Sequence replacements in a minibinder against a Bacillota ribosomal protein domain

The target was the ribosomal protein eL8/eL30/eS12/Gadd45 domain-containing protein from a Bacillota bacterium.

Target sequence: MTKVFSLLGFAQRAGKLVSGEDGVQGALRKKNAYCLIIAEDSSENTLKKFMFLAEKYRVPVYIYGTKVQLGQAIGKSRRALVLIQDPGFAQAIQKILADDNVSSRRIIRSDANEEN

Starting binder sequence: SSSSSSSSLSEKDYKKIAKKINKVLLKKGYPPSVADIIEGAFKYAFESLEEGGGPLSTIVAGLVLKAPDSWSEEEIDTFVEDFLPAYKEIINQ

Predicted complex (target, then binder):
């Protein structure tokens, strides 16, 4: 779905997105950490580390896109990790990715019950 | 009581703003149907403002969410980039 990449690009331009391992690790504990996206081609070590950290800080996690796609969406080189720091962008992304028709793999359930 | 004053614009105000922006976008060659996208985005933002997001970021998120599924990423991005100057100009009036 092309809308997710557009949302990432605008979140980055608004200063509401952090990417990269060091940046995301530091930002996950902050109150403005709303949604983590992990690239589907991330290393096993990266996936395990950041799924653990997201669970610890109760941040919803989605596996979506490749490192190239995530990097291109935010105007950067390849990125395994993108953290959304705005509830408006995060809510829109989650609406798209929580739909059963999206090809994303959700490995960690959101703690929020997404009753329509 | 006074806590609701944090909402800077009413739904009626957003509808008036949407009409003005749509006029600008028609001149750029957009079809009249983009008015529905803009109104939908304002509704999304109006309903989301009390959740702590900034009004501009929630409007942009709403525009992307409400864009036609047939639009490419580039078409969505161009539309938002055409929208933003018109919105900012009208809000500053």
């Amino acid at each position: 779905m092309t809308k997710v990449f557009s949302l990432l690009g605008f979140a980055q331009r608004a200063g509401k997105l952090v990417s990269g391992e060091d940046g995301v690790q530091g930002a996950l504990r902050k109150k403005n950490a709303y949604c983590l996206i992990i690239a589907e081609d991330s290393s096993e070590n990266t996936l395990k580390k950041f799924m653990f950290l997201a669970e610890k800080y109760r941040v919803p996690v989605y596996i979506y896109g490749t490192k190239v796609q995530l990097g291109q969406a935010i105007g950067k080189s390849r990125r395994a990790l993108v953290l959304i720091q705005d509830p408006g962008f995060a809510q829109a992304i989650q609406k798209i990715l929580a739909d059963d028709n999206v090809s994303s793999r959700r490995i960690i359930r959101s703690d929020a019950n997404e009753e329509n | 009581s006074s806590s609701s004053s944090s909402s800077s614009l009413s739904e009626k105000d957003y509808k008036k703003i949407a009409k003005k922006i749509n006029k600008v976008l028609l001149k750029k060659g957009y079809p009249p149907s983009v008015a529905d996208i803009i109104e939908g985005a304002f509704k999304y933002a109006f309903e989301s403002l009390e959740e702590g997001g900034g009004p501009l970021s929630t409007i942009v998120a709403g525009l992307v969410l409400k864009a036609p599924d047939s639009w490419s990423e580039e078409e969505i991005d161009t539309f938002v980039e055409d929208f933003l100057p018109a919105y900012k100009e009208i809000i500053n009036q």

All structures, and the effect of every replacement, were predicted by computation rather than measured.

(1) The first candidate combined Glu51→Lys and Ala61→Asp. In the starting binder, loop residue Glu51 grazed target Pro87 and Gln91, while Ala61, in helix 3, rested against target Phe89. The pair greatly weakened predicted binding, and the starting design remained the baseline. The candidate could not be placed reliably on the target. A carboxylate forced against an aromatic ring was a plausible cause, although the effects of the two replacements were not separated.

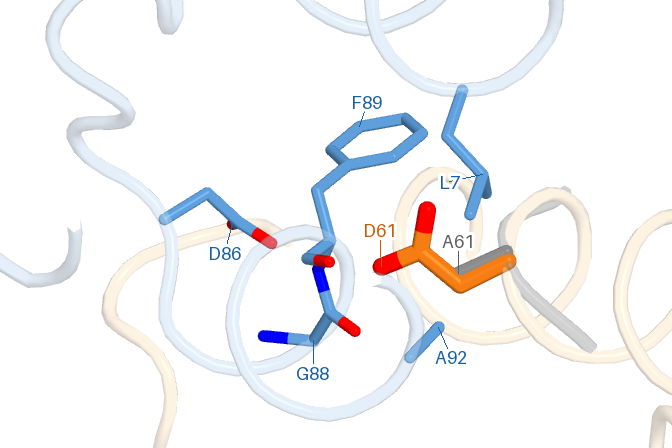
Ala61→Asp overlaid on the earlier design's pose, with the old side chain in gray, the new one in orange and target residues, including Leu7, Phe89 and Ala92, in blue. In every panel, a dashed line is a polar contact in that particular model; the text counts only contacts that most of the models share.

(2) Val64→Glu altered a helix 3 residue that nestled against target Lys3, Leu7 and Phe10. Predicted affinity worsened sharply, and the replacement was discarded. No dependable bound arrangement emerged. Despite the nearby lysine, this site was largely nonpolar, and burying a charge there probably cost more than any ion pair could repay.

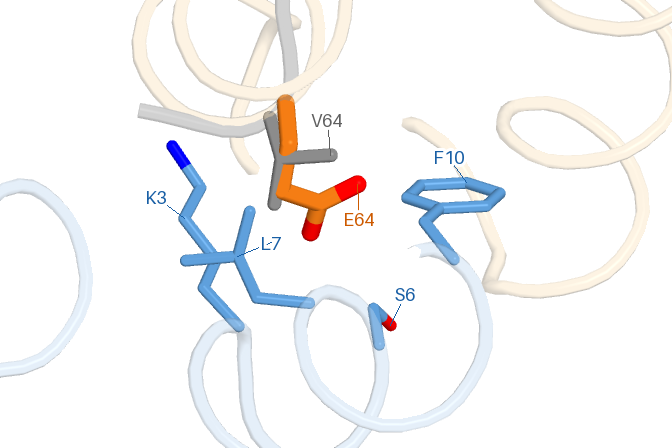
Val64→Glu with target Lys3, Ser6, Leu7 and Phe10.

(3) The binder was changed by Ser57→Asn in helix 3, where the serine hydrogen-bonded to target Asp86 and lay against Phe89. Predicted binding was enhanced, and this candidate became the baseline. Asn57 kept those interactions and also packed against Asp86. Elsewhere, binder Glu50 gained a hydrogen bond to target Gln91, and binder Thr58 and Leu65 reached target Gly88 and Ala92, respectively. The somewhat larger amide may have filled the site better while still satisfying the aspartate.

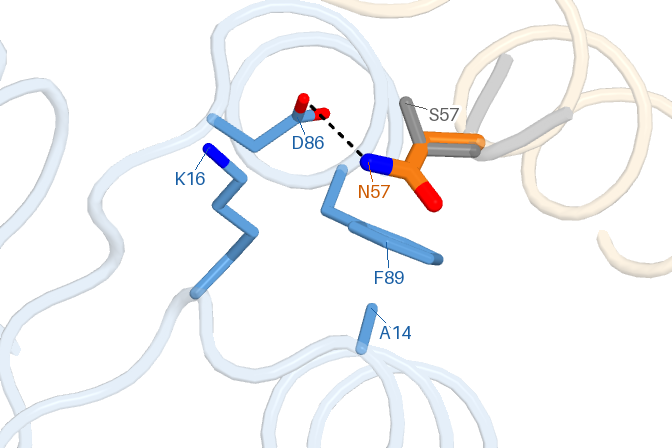
Ser57→Asn with target Ala14, Lys16, Asp86 and Phe89.

(4) Leu65→Tyr and Asp77→Trp were made together. Leu65, in helix 3, contacted target Ala92 and Ile96 and bonded through its backbone to Lys3; Asp77, in helix 4, hydrogen-bonded to target Ser6 and touched Phe10. The computed outcome for target engagement was essentially no change, so neither was kept. Tyr65 retained the backbone bond, lay against target Lys95 and Ile96 and hydrogen-bonded to Asp99. Trp77 covered target Gly9, Phe10 and Arg13 without bonding to Ser6, and binder Tyr44 met target Ala92. Either the added contacts were worth little or opposing effects cancelled.

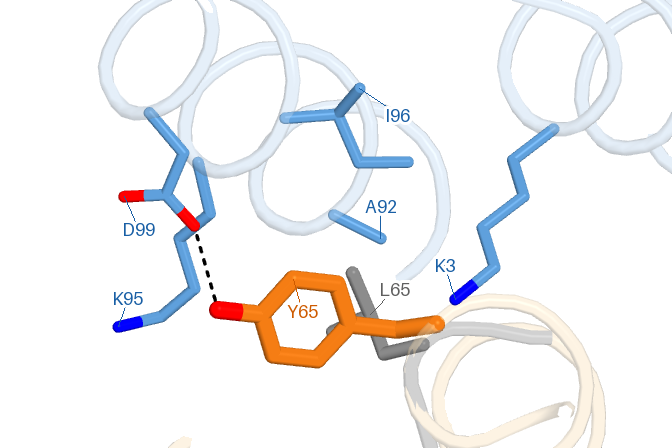
Leu65→Tyr with target Lys3, Ala92, Lys95, Ile96 and Asp99.

(5) Glu50→Ser shortened a loop residue that touched target Pro87 and hydrogen-bonded to Gln91. As far as predicted binding went, the replacement was neutral, and the baseline stood. Ser50 made no lasting contact with the target, suggesting that the glutamate's interactions had contributed little.

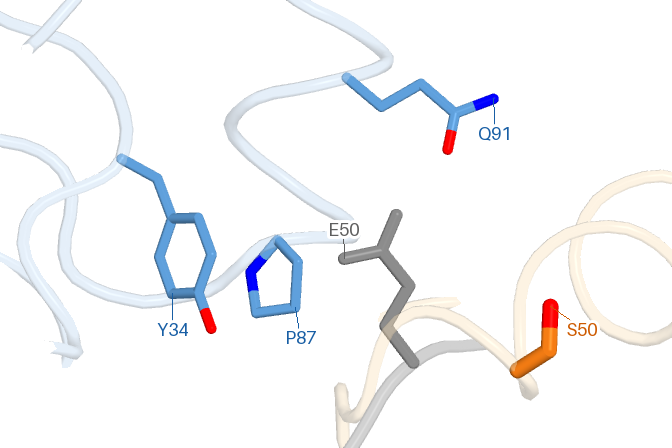
Glu50→Ser with target Tyr34, Pro87 and Gln91.

(6) Glu50→Asp kept the charge of the same residue while shortening its reach toward target Pro87 and Gln91. This appeared inconsequential for modelled binding and was not carried forward. Like serine, aspartate lost steady contact with the target. Exposed hydrogen bonds compete with water, which could explain why the bond to Gln91 was dispensable.

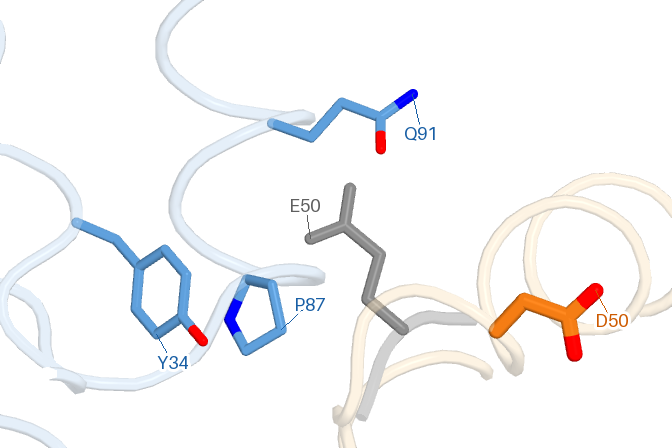
Glu50→Asp with target Tyr34, Pro87 and Gln91.

(7) Val80→Trp enlarged a helix 4 residue that leaned on target Phe10. It had no appreciable effect on predicted binding, and valine was retained. Trp80 still touched only Phe10. Binder Ile76 gained contact with target Ser6 and Phe10, as did binder Tyr44 with target Ala92. However, binder Glu50 lost its hydrogen bond, and binder Thr58 and Asp77 drew away from target Gly88 and Phe10, respectively. The extra bulk seemed to redistribute the packing without improving it.

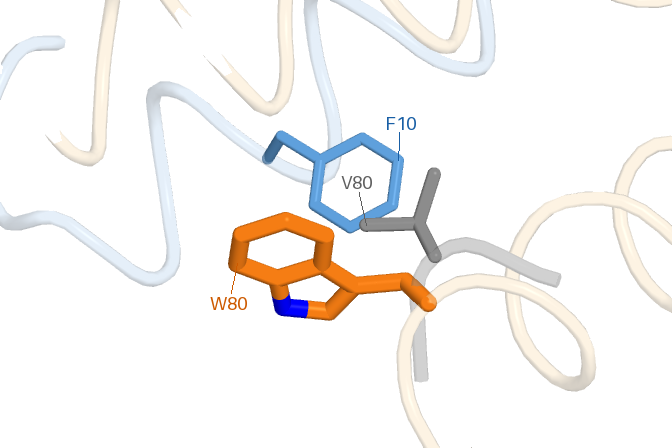
Val80→Trp beside target Phe10.

(8) Ala67→Glu was introduced in the loop after helix 3, where the alanine backbone hydrogen-bonded to target Lys3. Computed affinity fell steeply, and the baseline was unchanged. Glu67 formed a salt bridge with Lys3 in place of the backbone bond. Binder Glu73 now reached target Phe10 and Arg13 and binder Tyr44 met target Gln91, while binder Glu50 and Thr58 lost their contacts with target Pro87, Gly88 and Gln91. Such widespread changes suggested that the binder had shifted into a poorer position, for which new ion pairs did not compensate.

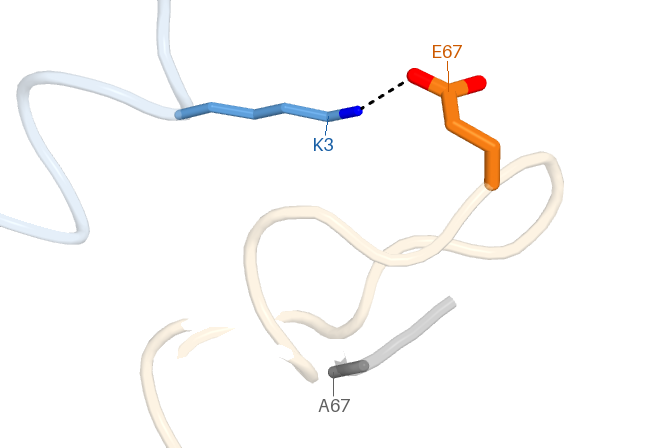
Ala67→Glu beside target Lys3, with the old binder overlaid on the new pose.

(9) The binder was changed by Asn57→Trp and Ala67→Trp. Asn57 had bonded to target Asp86 and touched Phe89, and Ala67 had supplied the backbone bond to target Lys3. Predicted binding was impaired, and both were dropped. Trp57 lay against target Ala14 and Phe89 but no longer engaged Asp86, whereas Trp67 preserved the backbone bond. The binder also lost the Glu50 hydrogen bond and packing by Thr58 and Asp77. Depriving Asp86 of its partner was a possible cause, although neither tryptophan was examined alone.

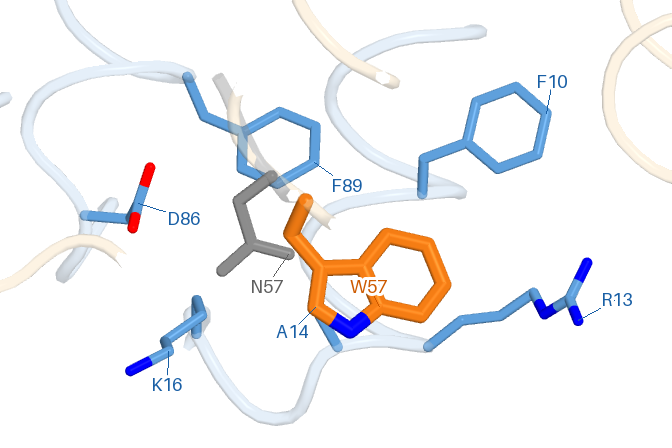
Asn57→Trp with target residues including Ala14, Asp86 and Phe89.

(10) Asp77→Thr replaced the helix 4 residue that hydrogen-bonded to target Ser6 and touched Phe10. The predicted outcome for target engagement was an improvement, and Thr77 joined Asn57 in the baseline. Thr77 stayed against Phe10 but made no bond to Ser6, and binder Glu50 disengaged from target Pro87 and Gln91. Threonine's methyl group may have suited the aromatic ring better than aspartate's short, polar side chain, but no new contact accounted for the gain.

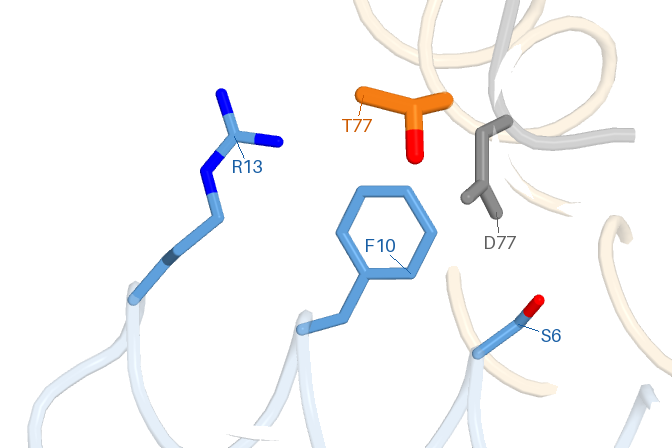
Asp77→Thr with target Ser6, Phe10 and Arg13.

(11) Glu50→Ile put a hydrophobic residue at a loop position that now had no persistent target contact. For expected binding the replacement was neutral, and it was not adopted. Ile50 settled against target Pro87 and Gln91, and binder Tyr44 gained a hydrogen bond to that glutamine. Nonpolar contact from this position seemed to matter as little as polar contact had.

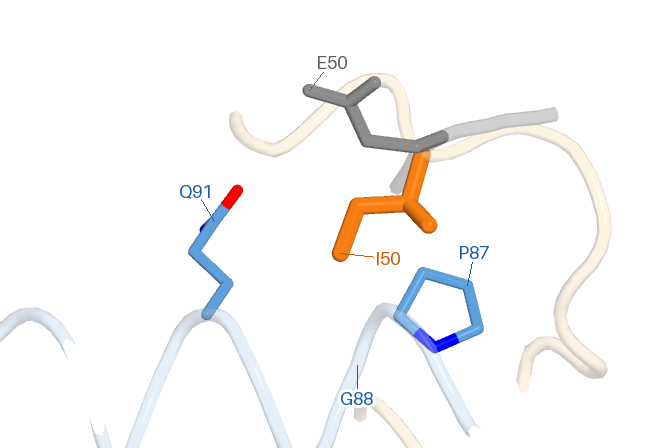
Glu50→Ile with target Pro87, Gly88 and Gln91.

(12) Leu65→Ala and Ile76→Val trimmed two side chains. Leu65 sat against target Ala92 and Ile96, with its backbone bonded to Lys3, while Ile76, in helix 4, only brushed target Ser6 and Phe10. The pair amounted to a large loss in predicted binding and was rejected. Ala65 kept the backbone bond but none of the packing, and Val76 had no stable target contact. Loss of the leucine's hydrophobic surface was the likelier cause, although an effect of Val76, perhaps on the binder's own core, could not be excluded.

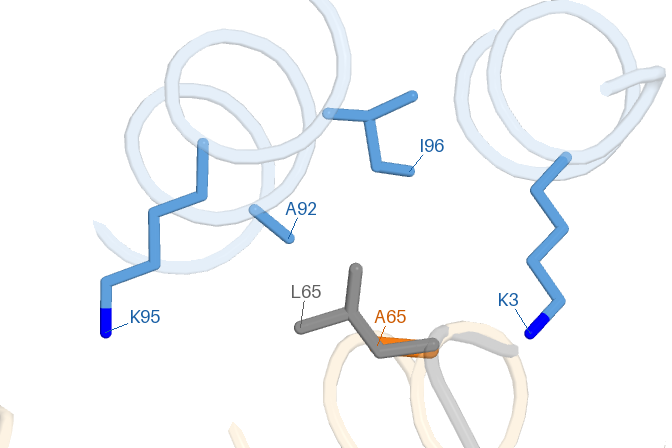
Leu65→Ala with target Lys3, Ala92, Lys95 and Ile96.

(13) Thr77→Glu restored a negative charge where threonine had rested on target Phe10. It left predicted binding about the same, and Thr77 stayed. Glu77 exchanged the ring contact for a salt bridge with target Arg13. Charge removal alone was therefore unlikely to explain threonine's advantage over aspartate; the longer acid may have been tolerated because it could reach the arginine.

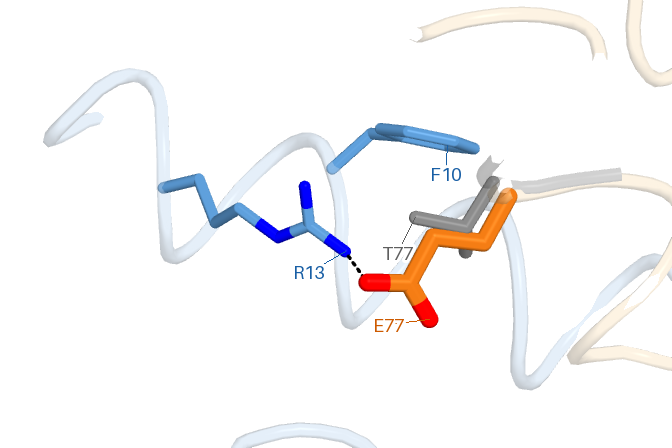
Thr77→Glu with target Phe10 and Arg13.

(14) Glu50→Pro was paired with Val64→Ile. Glu50 had no steady partner, whereas Val64 touched target Lys3, Leu7 and Phe10. Modelled affinity was maintained, and the baseline was kept. Pro50 met target Pro87, Gly88 and Gln91, and Ile64 added target Ser6 to the valine's contacts. Binder Glu81 gained packing against target Arg13, while binder Tyr44 lost its bond to the backbone of target Gly88. Unlike glutamate, isoleucine presumably preserved the nonpolar fit at position 64.

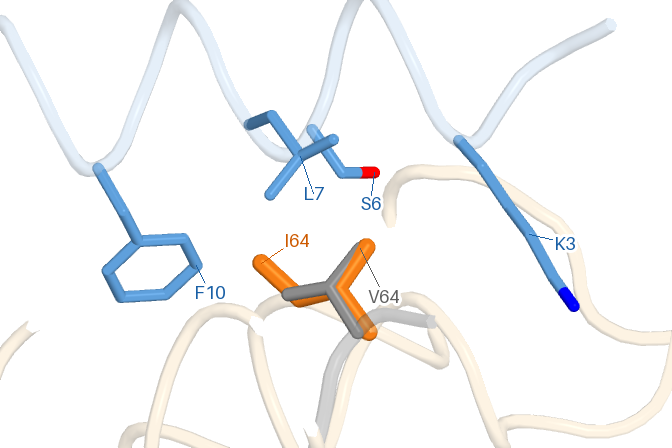
Val64→Ile with target Lys3, Ser6, Leu7 and Phe10.

(15) The binder was changed by Ile37→Val, at a helix 2 position without sustained target contact. No net effect on computed binding followed, and isoleucine was retained. Val37 likewise stayed clear of the target, consistent with a conservative replacement outside the interface.

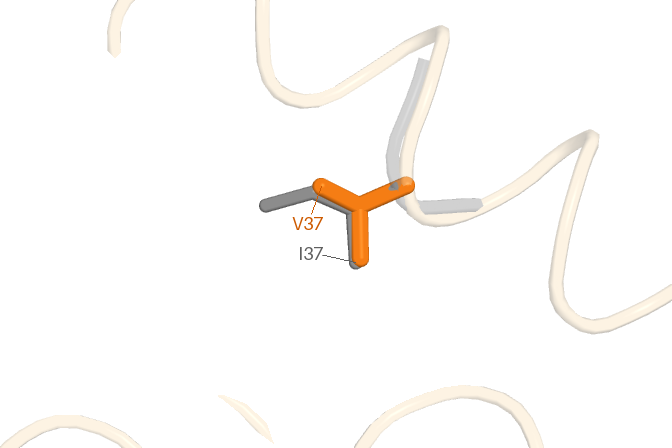
Ile37→Val, with no target residue near enough to be drawn.

(16) Gly54→Thr and Lys66→Asn were made together. Gly54, in the loop before helix 3, skimmed target Asp86, and Lys66, at the end of that helix, had marginal contact with target Lys3. The outcome was an improvement in predicted engagement, and both entered the baseline. Thr54 and Asn66 touched the same residues just as lightly, while binder Glu50 regained target Pro87 and binder Thr58 left target Gly88. These contacts did not explain the gain. A stiffer loop or less repulsion near Lys3 was conceivable, but neither replacement could be credited separately.

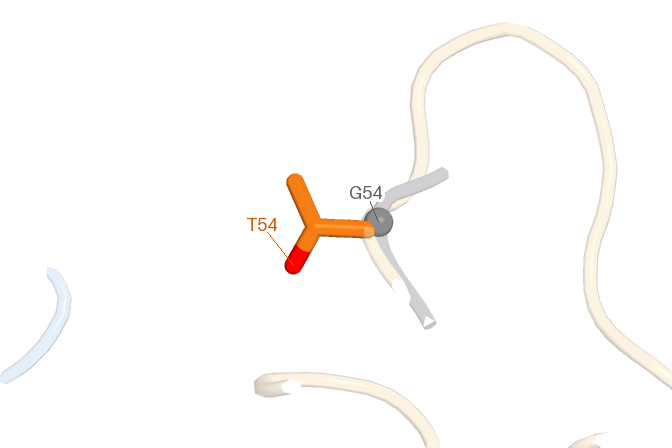
Gly54→Thr, with no target residue close enough to appear.

(17) Gly53→Ser added a side chain to a loop residue at the fringe of target Asp86 and Pro87. In terms of predicted binding it was neutral, and the baseline stood. Ser53 hydrogen-bonded to Asp86 and lay against Pro87. With binder Asn57 already serving that aspartate, a further partner may have added little.

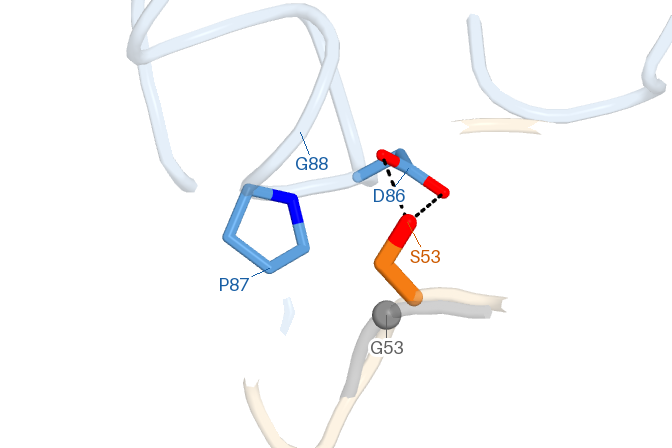
Gly53→Ser with target Asp86, Pro87 and Gly88.

(18) Val80→Phe and Glu81→Arg altered neighbors in helix 4. Val80 touched target Phe10, and Glu81 lay along target Arg13 in a salt bridge. The pair represented a loss for modelled binding and was not kept. Phe80 still met Phe10, which gained contact with binder Ile76 and lost it with binder Thr77, but Arg81 found no stable partner. Because tryptophan had been tolerated at position 80 on an earlier baseline, charge reversal opposite Arg13 was the more probable cause, though it was not isolated.

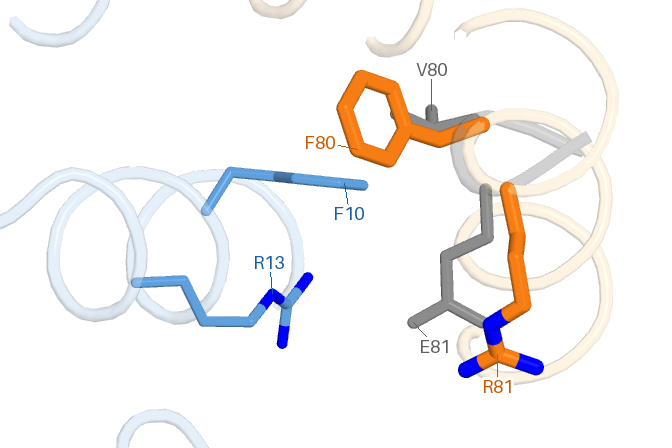
Val80→Phe and Glu81→Arg with target Phe10 and Arg13.

The best design was candidate 16, which carried Gly54→Thr, Ser57→Asn, Lys66→Asn and Asp77→Thr. Its predicted binding was far better than that of the starting design, and its interface was modelled with confidence.

Final binder sequence: SSSSSSSSLSEKDYKKIAKKINKVLLKKGYPPSVADIIEGAFKYAFESLEEGGTPLNTIVAGLVLNAPDSWSEEEITTFVEDFLPAYKEIINQ

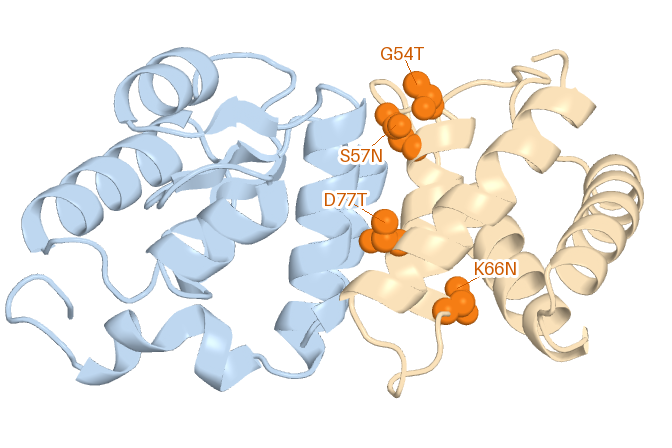
The whole final complex, with the target in pale blue, the binder in pale orange and the side chains that differ from the start as orange spheres.

Overall, the predictions favored a binder whose helix 3 presented a nonpolar face: Val60 against target Phe10 and Phe89, a small Ala61 against target Phe89, valine or isoleucine at 64 against target Leu7 and Phe10, and a substantial side chain such as Leu65 over target Ala92 and Ile96. Polar interactions bordered this face. Asparagine was the preferred residue at 57, bonding to target Asp86. Binder Tyr44 bonded to the target backbone at Gly88 and Ala92, and target Lys3 was held by binder Asp69 and the backbones of residues 65 and 67. In helix 4, the predictions favored threonine or glutamate over aspartate at 77, required nothing larger than valine at 80, and supported keeping Glu81 opposite target Arg13. Thr54 and Asn66 were favored as a pair, for unclear reasons.

The clearest replacements to avoid were glutamate at 64 or 67. Paired replacements also argued, less directly, against aspartate at 61, tryptophan at 57, alanine at 65 and arginine at 81. Extra contacts from loop positions 50 and 53 brought no predicted benefit.